Learning binder design against CDP-paratose 2-epimerase, one trial at a time

The target is CDP-paratose 2-epimerase from Chloroflexota, and the sequence used may be one domain of it.

Target sequence: MNIEITRKKNNLYRLHDKTIVNASVDDTFNFFSSADNLNFITPPWLRFNIETPRPITMKKNTIIDYKLKLHMISVRWRSLIELWDPPNSFVDKQLIGPYNHWRHLHKIIRLSDKETVVEDIVDYRIPFGFLGRAINYFYVKKDLVKIFSYRKNQIVSYFNN

Starting binder, a minibinder: DDDNEEEVKKEVEKSARKLIKELKKLLKKNNGKGKKEYKKIKKKIMSYLKKYDDSDDDDSEEYLMKALLALVRLYKMKDKLEKEQQ

Here is the predicted structure of the unmutated complex.
């Protein structure tokens, strides 16, 4: 399945992607509980830096602070783990960051004892009214495709070879 | 559902003209306070758009981004003045 970004009502956009990995649902979910794995799946050009002191215990209401670089602009991001439901799903939501709204649902779906689907559903909205539509079209949509393509490749590489 | 480049460009041009027209009215009501900053930002937008039109590669994308960010600054200025003048 290719990464899809569709426009919803009120300039809300939805990114949707599915990735099949050669791992159990438990092993797949546990991958996302490690800060090192978050670094591994994030593109190096974002200069992603987790500022929250380790160790980080992933659970509902965990807050993670990090910085990244978008088009030469350093951005502070604060995420809230809104849902932590092992081994099935978790949700991270932006509390501080460049978006008006950002909510990332991760679904971990069993296909077999050895195959799992990672489904990514991101709902996002860019601020600044009409300018948000232009910023999405010319930059954010393209950036997210690159980011989630990299993420997909790293997840597949980790589990499938 | 999907955005079209021509539609997006037309909406931005129309809405930016409306933004500038409204911002000029708000600056007049503010006894000209903020007019120097407005002019400085507007000059930067025009300069970046000219460089965007003159560029053929990755520099083009950088100039478009800078123009959009400068437009965000005008958007924020308008929002602030509207709140102060209510």

The structures and binding outcomes described here all come from computation; none has been measured in a laboratory.

Problem: Trial 1 applies V8I + E61I to the starting design, which is the first current lead. V8, on the binder's first helix, packs against the target's R133, A134 and Y137. E61, on the binder's third helix, makes a backbone hydrogen bond to the target's Y139. Predicted binding after V8I + E61I: up, down, or flat?

Solution: Up, the model predicts, by a plain margin. I8 keeps all of V8's neighbors and adds the target's F138, and I61 now packs on F138 too, in place of the hydrogen bond. D3 loses its salt bridge with the target's R7, but keeps company with R133. A likely reason is that two larger or oilier side chains suit the aromatic F138, though the trial cannot say which mutation matters more. Both are carried forward.

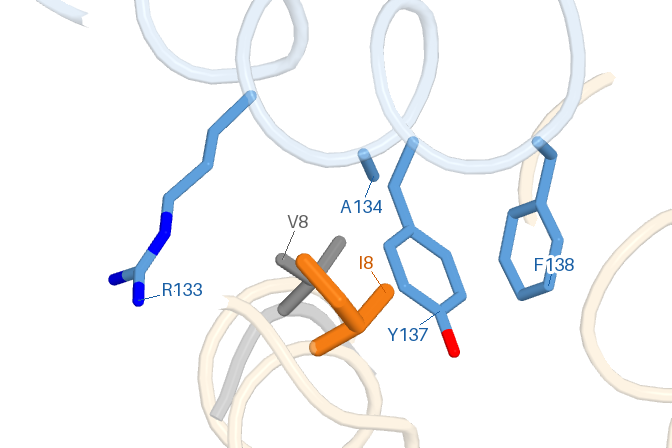
A close-up of V8I, with the old side chain in gray, the new one in orange, and the target's R133, A134, Y137 and F138 in blue. Here and below, any dashes link polar atoms that lie close in one sampled model; a bond that most other predictions lack is treated as absent in the text.

Problem: Trial 2 tests Y75F + K76F, near the end of the binder's third helix. In the current lead, Y75 packs on the target's F128, G129 and L131, and its side chain hydrogen-bonds to the backbone of G129. K76 lies against F128. Classify the Y75F + K76F variant as affinity-enhancing, affinity-reducing, or neutral toward the target.

Solution: Affinity-reducing, by prediction, and plainly so. Both phenylalanines still pack on F128, but F75 no longer meets G129 or L131. Phenylalanine lacks tyrosine's hydroxyl group, so the hydrogen bond to G129 is gone, which may contribute to the drop. K76F could be responsible instead. The current lead stays as it was.

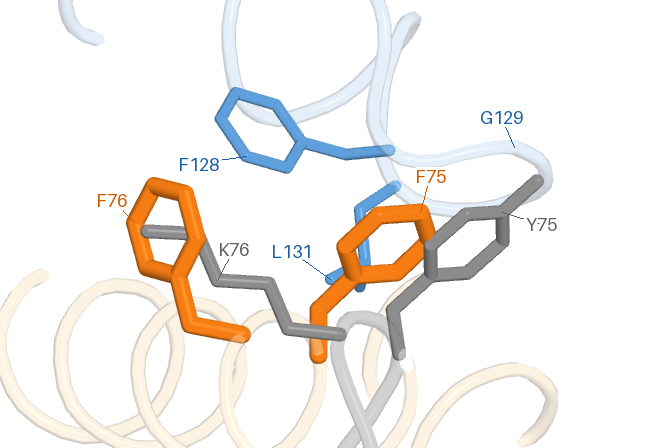
A close-up of Y75F and K76F beside the target's F128, G129 and L131.

Problem: Trial 3 combines S15I on the first helix with L71I on the third. S15 makes only slight contact with the target's F130 and L131, while L71 packs on L131. Indicate whether S15I + L71I raises, lowers, or preserves predicted binding to the target.

Solution: It is predicted to lower binding, plainly. I15 does pack on F130 and L131, and I71 holds its place on L131, yet the whole binder shifts on the target. E7 loses its salt bridge with the target's R133, and I8 moves off R133 and onto F130. One inference is that the bulkier side chain at 15 takes up room that the small serine left free. The mutations are dropped.

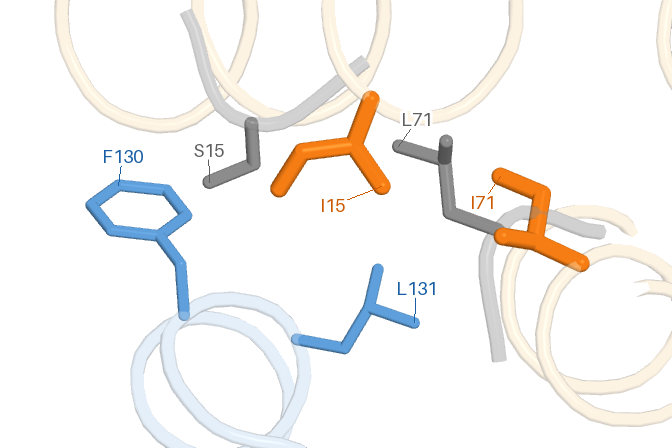
A close-up of S15I and L71I with the target's F130 and L131.

Problem: Trial 4 makes N4E + L68F. N4 sits in the loop before the first helix and just grazes the target's Y137. L68, on the third helix, packs on the target's L131, A134, I135 and F138. Predicted binding after N4E + L68F: up, down, or flat?

Solution: Down, and by a large margin in the model. E4 packs on Y137 and forms a salt bridge with the target's K141, while F68 touches the same four residues L68 did. Nearby, D3 loses its salt bridge with R133, and E7 gains one with R7. The new charge at 4 may have pulled the binder's other acidic residues out of their arrangement, but L68F could equally be to blame. The current lead is kept.

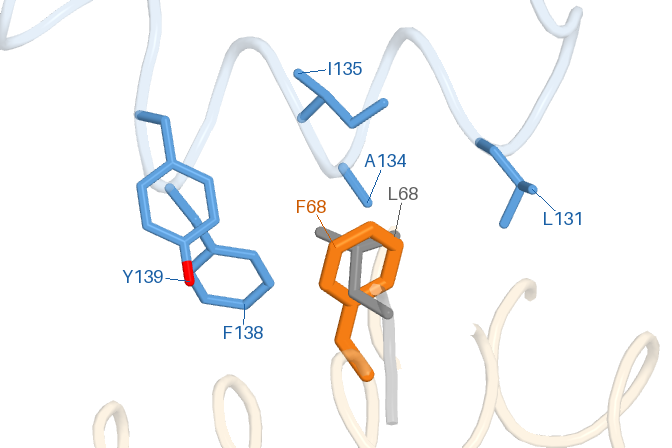
A close-up of L68F among the target's L131, A134, I135, F138 and Y139.

Problem: Trial 5 pairs E7P with L69R. E7, on the first helix, forms a salt bridge with the target's R133. L69, on the third helix, packs on the target's Y139. Classify the E7P + L69R variant as affinity-enhancing, affinity-reducing, or neutral toward the target.

Solution: Affinity-reducing, with a large predicted loss. P7 still packs on R133 but has no charge to offer it, and R69 exchanges leucine's packing for a hydrogen bond to Y139. D3 swaps its salt bridge with R133 for one with K141. Losing negative charge near R133 is a plausible cause, although L69R is not ruled out. Neither mutation is kept.

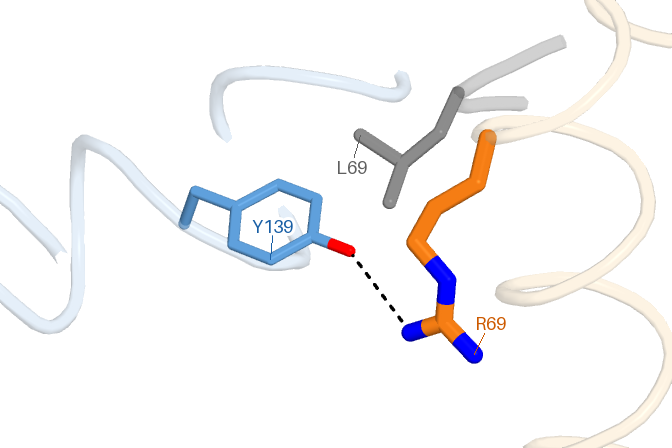
A close-up of L69R and the target's Y139.

Problem: Trial 6 makes D1F + E7R. D1, at the very start of the binder, forms a salt bridge with the target's K141. E7 is again the partner of the target's R133. Indicate whether D1F + E7R raises, lowers, or preserves predicted binding to the target.

Solution: The prediction is that it lowers binding, by a large margin. F1 finds no lasting contact on the target, and R7 of the binder now sits close to R133, positive beside positive. That repulsion probably hurts, and the lost salt bridge at position 1 may add to it. The current lead is unchanged.

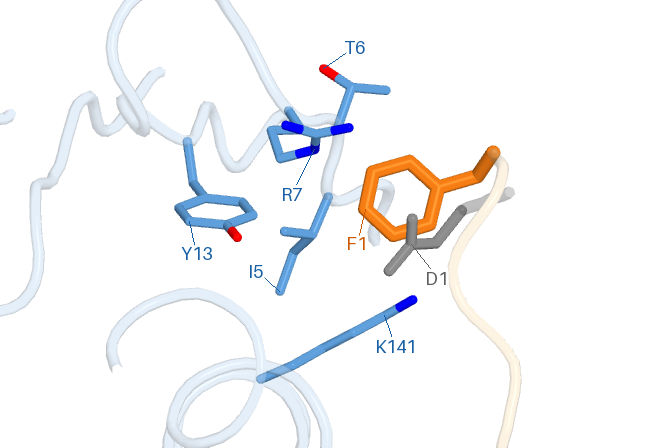
A close-up of D1F, with the old binder laid onto the new pose, near the target's I5, T6, R7, Y13 and K141.

Problem: Trial 7 changes E11V on the first helix and L68V on the third. E11 packs on the target's R133 and forms a salt bridge with it. L68 packs on L131, A134, I135 and F138. Predicted binding after E11V + L68V: up, down, or flat?

Solution: Up, by a plain margin in the model. V11 still packs on R133 and now also on the target's F130. V68 gives up L131 but gains Y139. The Y75 hydrogen bond to G129 disappears as well, so that bond cannot be indispensable. An oily side chain at 11 probably suits F130 better than a charged one, though the two mutations are not separated. Both join the current lead.

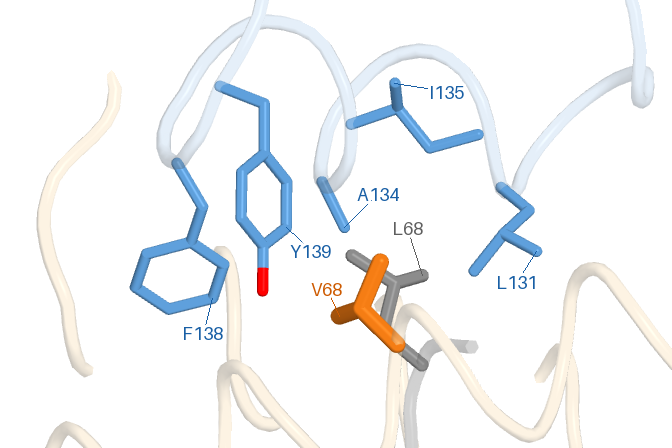
A close-up of L68V among the target's L131, A134, I135, F138 and Y139.

Problem: Trial 8 makes I8V + I61K. I8 packs on the target's R133, A134, Y137 and F138, and I61 packs on F138. Classify the I8V + I61K variant as affinity-enhancing, affinity-reducing, or neutral toward the target.

Solution: Neutral, according to the prediction. V8 lets go of R133 but keeps its other three neighbors. K61 leaves F138 and ends up near the target's K142, a like charge that would be expected to cost something. The contacts do not explain why the result holds level. It does suggest that isoleucine is not strictly required at either position in this lead, which is retained.

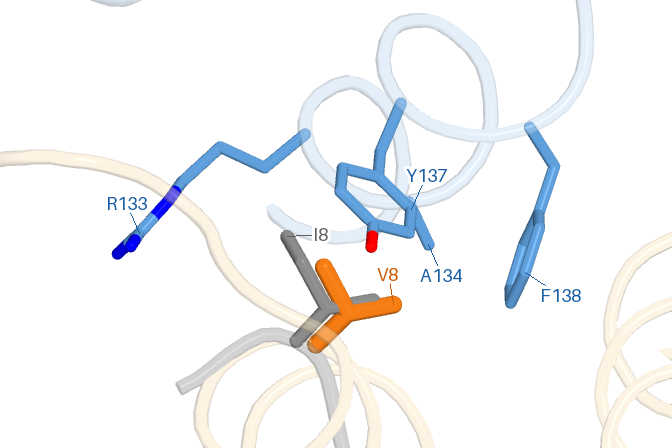
A close-up of I8V with the target's R133, A134, Y137 and F138.

Problem: Trial 9 combines N4R in the loop with L64V on the third helix. N4 still only grazes the target's Y137, and L64 packs on F138. Indicate whether N4R + L64V raises, lowers, or preserves predicted binding to the target.

Solution: It lowers binding in the model, by a large margin. The model settles on no reliable placement for this variant, so there are no new contacts to read. N4R puts a positive charge near a stretch of target that already holds R133 and K141, which may be unfavorable, but L64V cannot be excluded. The current lead stands.

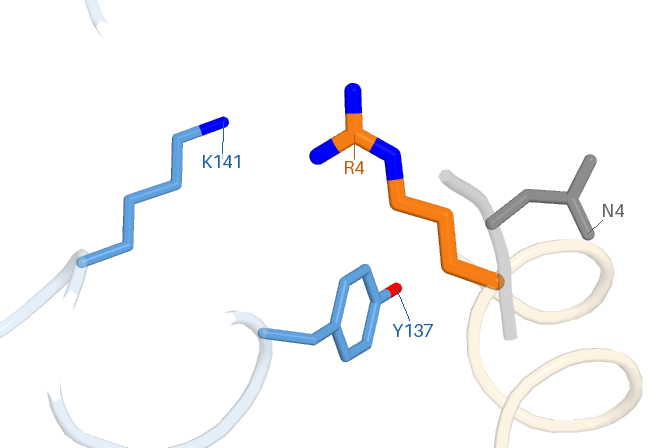
A close-up of N4R, laid onto the earlier design's pose, near the target's Y137 and K141.

Problem: Trial 10 makes L69N + Y75K, both on the third helix. L69 packs on the target's Y139, and Y75 now packs on F128 alone. Predicted binding after L69N + Y75K: up, down, or flat?

Solution: Flat, by prediction. N69 still packs on Y139 and adds a hydrogen bond to it, and K75 still lies on F128. Farther off, E5 and M65 lose their backbone hydrogen bonds to Y137 and Y139. Lysine's long carbon chain can cover an aromatic ring much as tyrosine does, which may be why position 75 accepts it. With no gain, the current lead is kept.

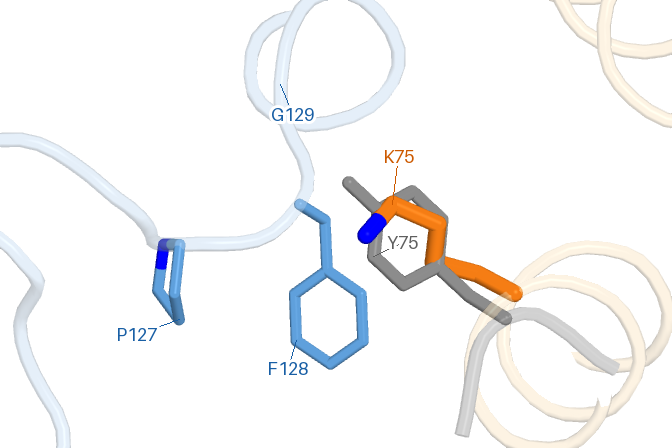
A close-up of Y75K by the target's P127, F128 and G129.

Problem: Trial 11 pairs N4P with L69A. N4 grazes the target's Y137, and L69 packs on Y139. Classify the N4P + L69A variant as affinity-enhancing, affinity-reducing, or neutral toward the target.

Solution: Affinity-reducing, with a large predicted loss. Again the model gives no dependable placement, so the contacts explain nothing here. Alanine is much smaller than leucine and would cover less of Y139, but proline in the loop could matter as much. The current lead remains.

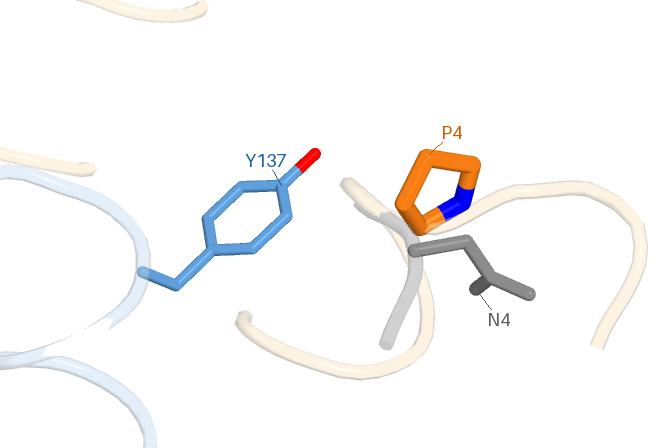
A close-up of N4P, laid onto the earlier design's pose, near the target's Y137.

Problem: Trial 12 makes V11Y + Y75F. V11 packs on the target's F130 and R133, and Y75 packs on F128. Indicate whether V11Y + Y75F raises, lowers, or preserves predicted binding to the target.

Solution: It is expected to lower binding, plainly. This is surprising at first, because Y11 keeps both neighbors and its side chain hydrogen-bonds to the backbone of F130, while F75 adds G129 and L131. But I8 loses R133, K14 loses F130 and S15 loses L131. Tyrosine is far larger than valine and may crowd these neighbors. The mutations are not kept.

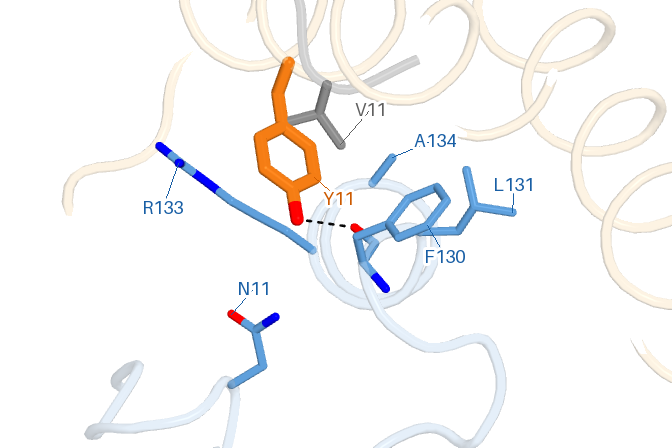
A close-up of V11Y with the target's N11, F130, L131, R133 and A134.

Problem: Trial 13 combines D3N in the loop with L64S on the third helix. D3 forms salt bridges with the target's R7 and R133 and packs on Y137. L64 packs on F138. Predicted binding after D3N + L64S: up, down, or flat?

Solution: Down, plainly, in the model's estimate. N3 has a hydrogen bond to the target's K141 in place of both salt bridges. The binder's D2 partly compensates, with a salt bridge to R133 and a hydrogen bond to Y13. S64 still touches F138. The loss of charge at 3 is a reasonable suspect, as is the small, polar serine at 64. The current lead is unchanged.

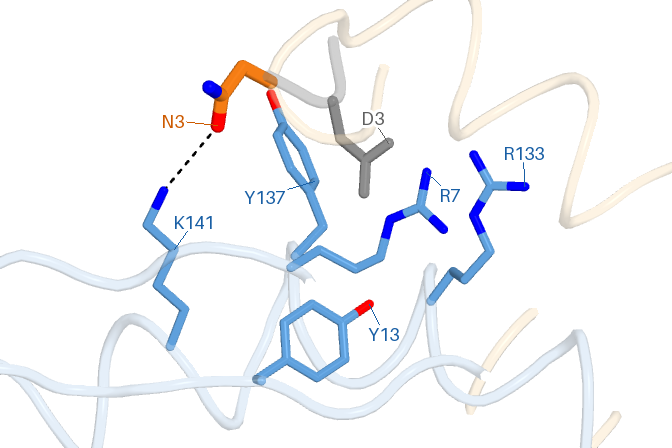
A close-up of D3N with the target's R7, Y13, R133, Y137 and K141.

Problem: Trial 14 makes E5Q + L64M. E5, at the start of the first helix, makes a backbone hydrogen bond to the target's Y137, and L64 packs on F138. Classify the E5Q + L64M variant as affinity-enhancing, affinity-reducing, or neutral toward the target.

Solution: Neutral, the model predicts. Q5 loses the hydrogen bond and has only a faint contact with Y137, while M64 still packs on F138. S15 gains a side-chain hydrogen bond to the backbone of L131. Methionine is oily and close to leucine in size, so it probably serves F138 about as well. The current lead is kept.

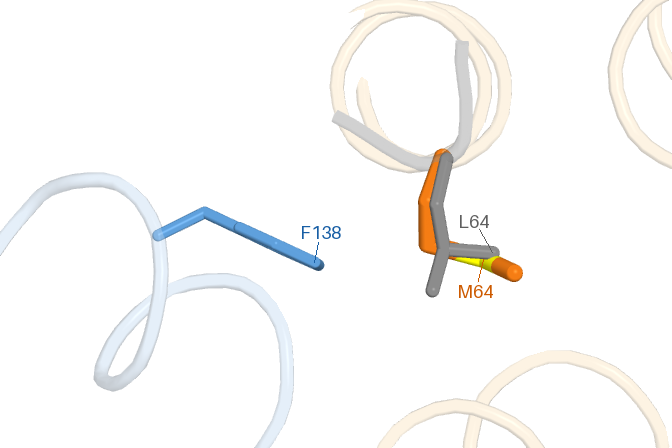
A close-up of L64M and the target's F138.

Problem: Trial 15 makes I8Y + V72E. I8 packs on the target's R133, A134, Y137 and F138. V72, on the third helix, packs on F128 and I135. Indicate whether I8Y + V72E raises, lowers, or preserves predicted binding to the target.

Solution: It lowers predicted binding, by a large margin, and no trustworthy placement emerges. A charged glutamate is poorly matched to the oily F128 and I135, and that may be enough to spoil the fit, though the bulky tyrosine at 8 is also a candidate. The mutations are set aside.

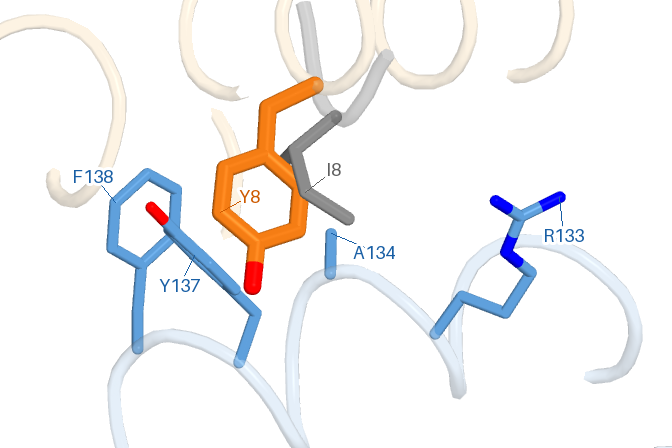
A close-up of I8Y, laid onto the earlier design's pose, with the target's R133, A134, Y137 and F138.

Problem: Trial 16 pairs S15L with L69M. S15 packs on the target's L131, and L69 packs on Y139. Predicted binding after S15L + L69M: up, down, or flat?

Solution: Down, with a large computed loss. L15 reaches both F130 and L131, and M69 stays on Y139, so the mutated positions look no worse. The losses are around them: D3 leaves Y137, V11 leaves R133 and K14 leaves F130. As with isoleucine at 15, a larger side chain may displace its surroundings, but L69M is not cleared. The current lead stays.

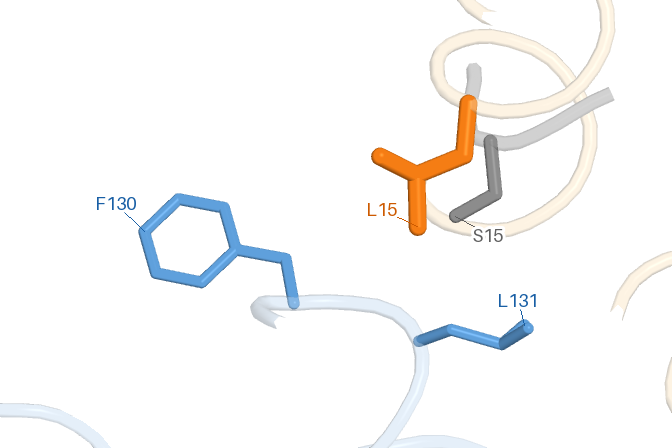
A close-up of S15L with the target's F130 and L131.

Problem: Trial 17 makes E7D + L64P. E7 forms a salt bridge with the target's R133, and L64 packs on F138. Classify the E7D + L64P variant as affinity-enhancing, affinity-reducing, or neutral toward the target.

Solution: Neutral, by prediction. D7 barely reaches R133, and P64 still packs on F138. Aspartate keeps the negative charge on a shorter side chain, which may be sufficient. Proline usually disturbs a helix, so its acceptance at 64 is unexpected, and the contacts do not account for it. The current lead is not replaced.

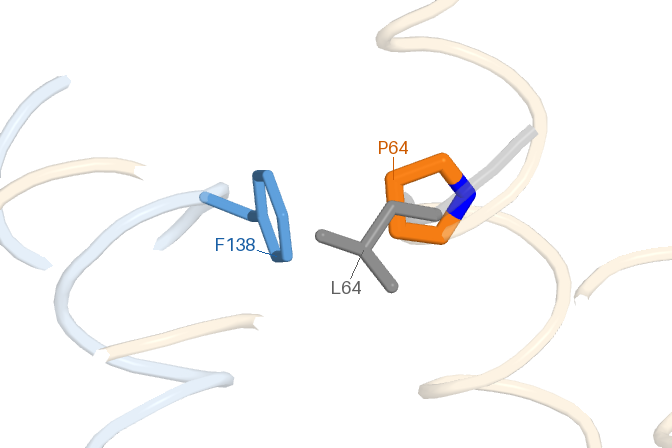
A close-up of L64P and the target's F138.

The best design overall is the lead from trial 7, which carries V8I, E61I, E11V and L68V. It is predicted to bind far better than the starting design.

Final binder: DDDNEEEIKKVVEKSARKLIKELKKLLKKNNGKGKKEYKKIKKKIMSYLKKYDDSDDDDSIEYLMKAVLALVRLYKMKDKLEKEQQ

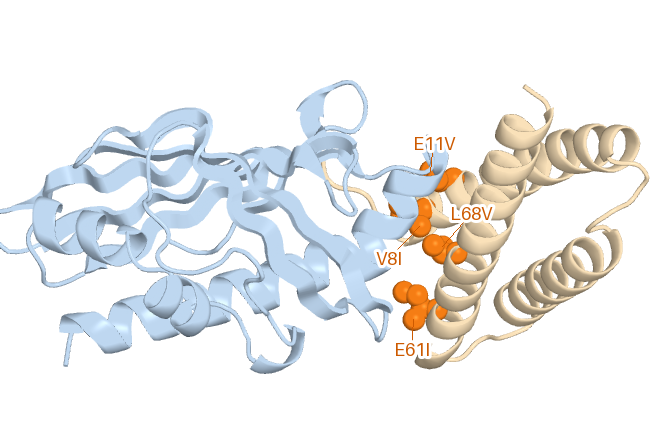
The whole final complex, with the target in pale blue, the binder in pale orange, and the side chains that differ from the start as orange spheres.

What does this target want from a binder? The predictions favor two helices that lay oily side chains over its aromatic and oily surface, with acidic residues placed near its arginines.

On the first helix, I8 covers A134, Y137 and F138, and V11 covers F130. Modest, oily side chains do well at both. Valine at 8 appears tolerated, while tyrosine at either position comes with a predicted loss, always alongside another mutation. Position 15 seems to want something small: isoleucine and leucine both touch more of the target, yet both variants fall.

On the third helix, V68 sits at the center, against A134, I135, F138 and Y139. Valine there belongs to an improved design, and phenylalanine to a much weaker one. L64 rests on F138 and appears adaptable, since methionine and proline come through level, whereas the variants with valine and serine drop. L69 meets Y139, where asparagine is tolerated but arginine, alanine and methionine all appear in losing pairs. V72 faces F128 and I135 and is best kept oily. At 75, a side chain that covers F128 is useful, and either tyrosine or lysine can supply it. Position 61 accepts isoleucine or lysine in the later lead.

Charge matters most near R7 and R133. The predictions favor keeping D3 acidic and a negative charge at 7, where aspartate can stand in for glutamate but proline and arginine accompany large losses. N4 is best left alone: glutamate, arginine and proline there all coincide with large drops, though never as single mutations.

The broader lesson is that added contacts do not guarantee better predicted binding. A new side chain can gain a neighbor or a hydrogen bond while the residues around it lose theirs. Because every trial changes two positions, single-mutation tests would be the natural way to settle which changes matter.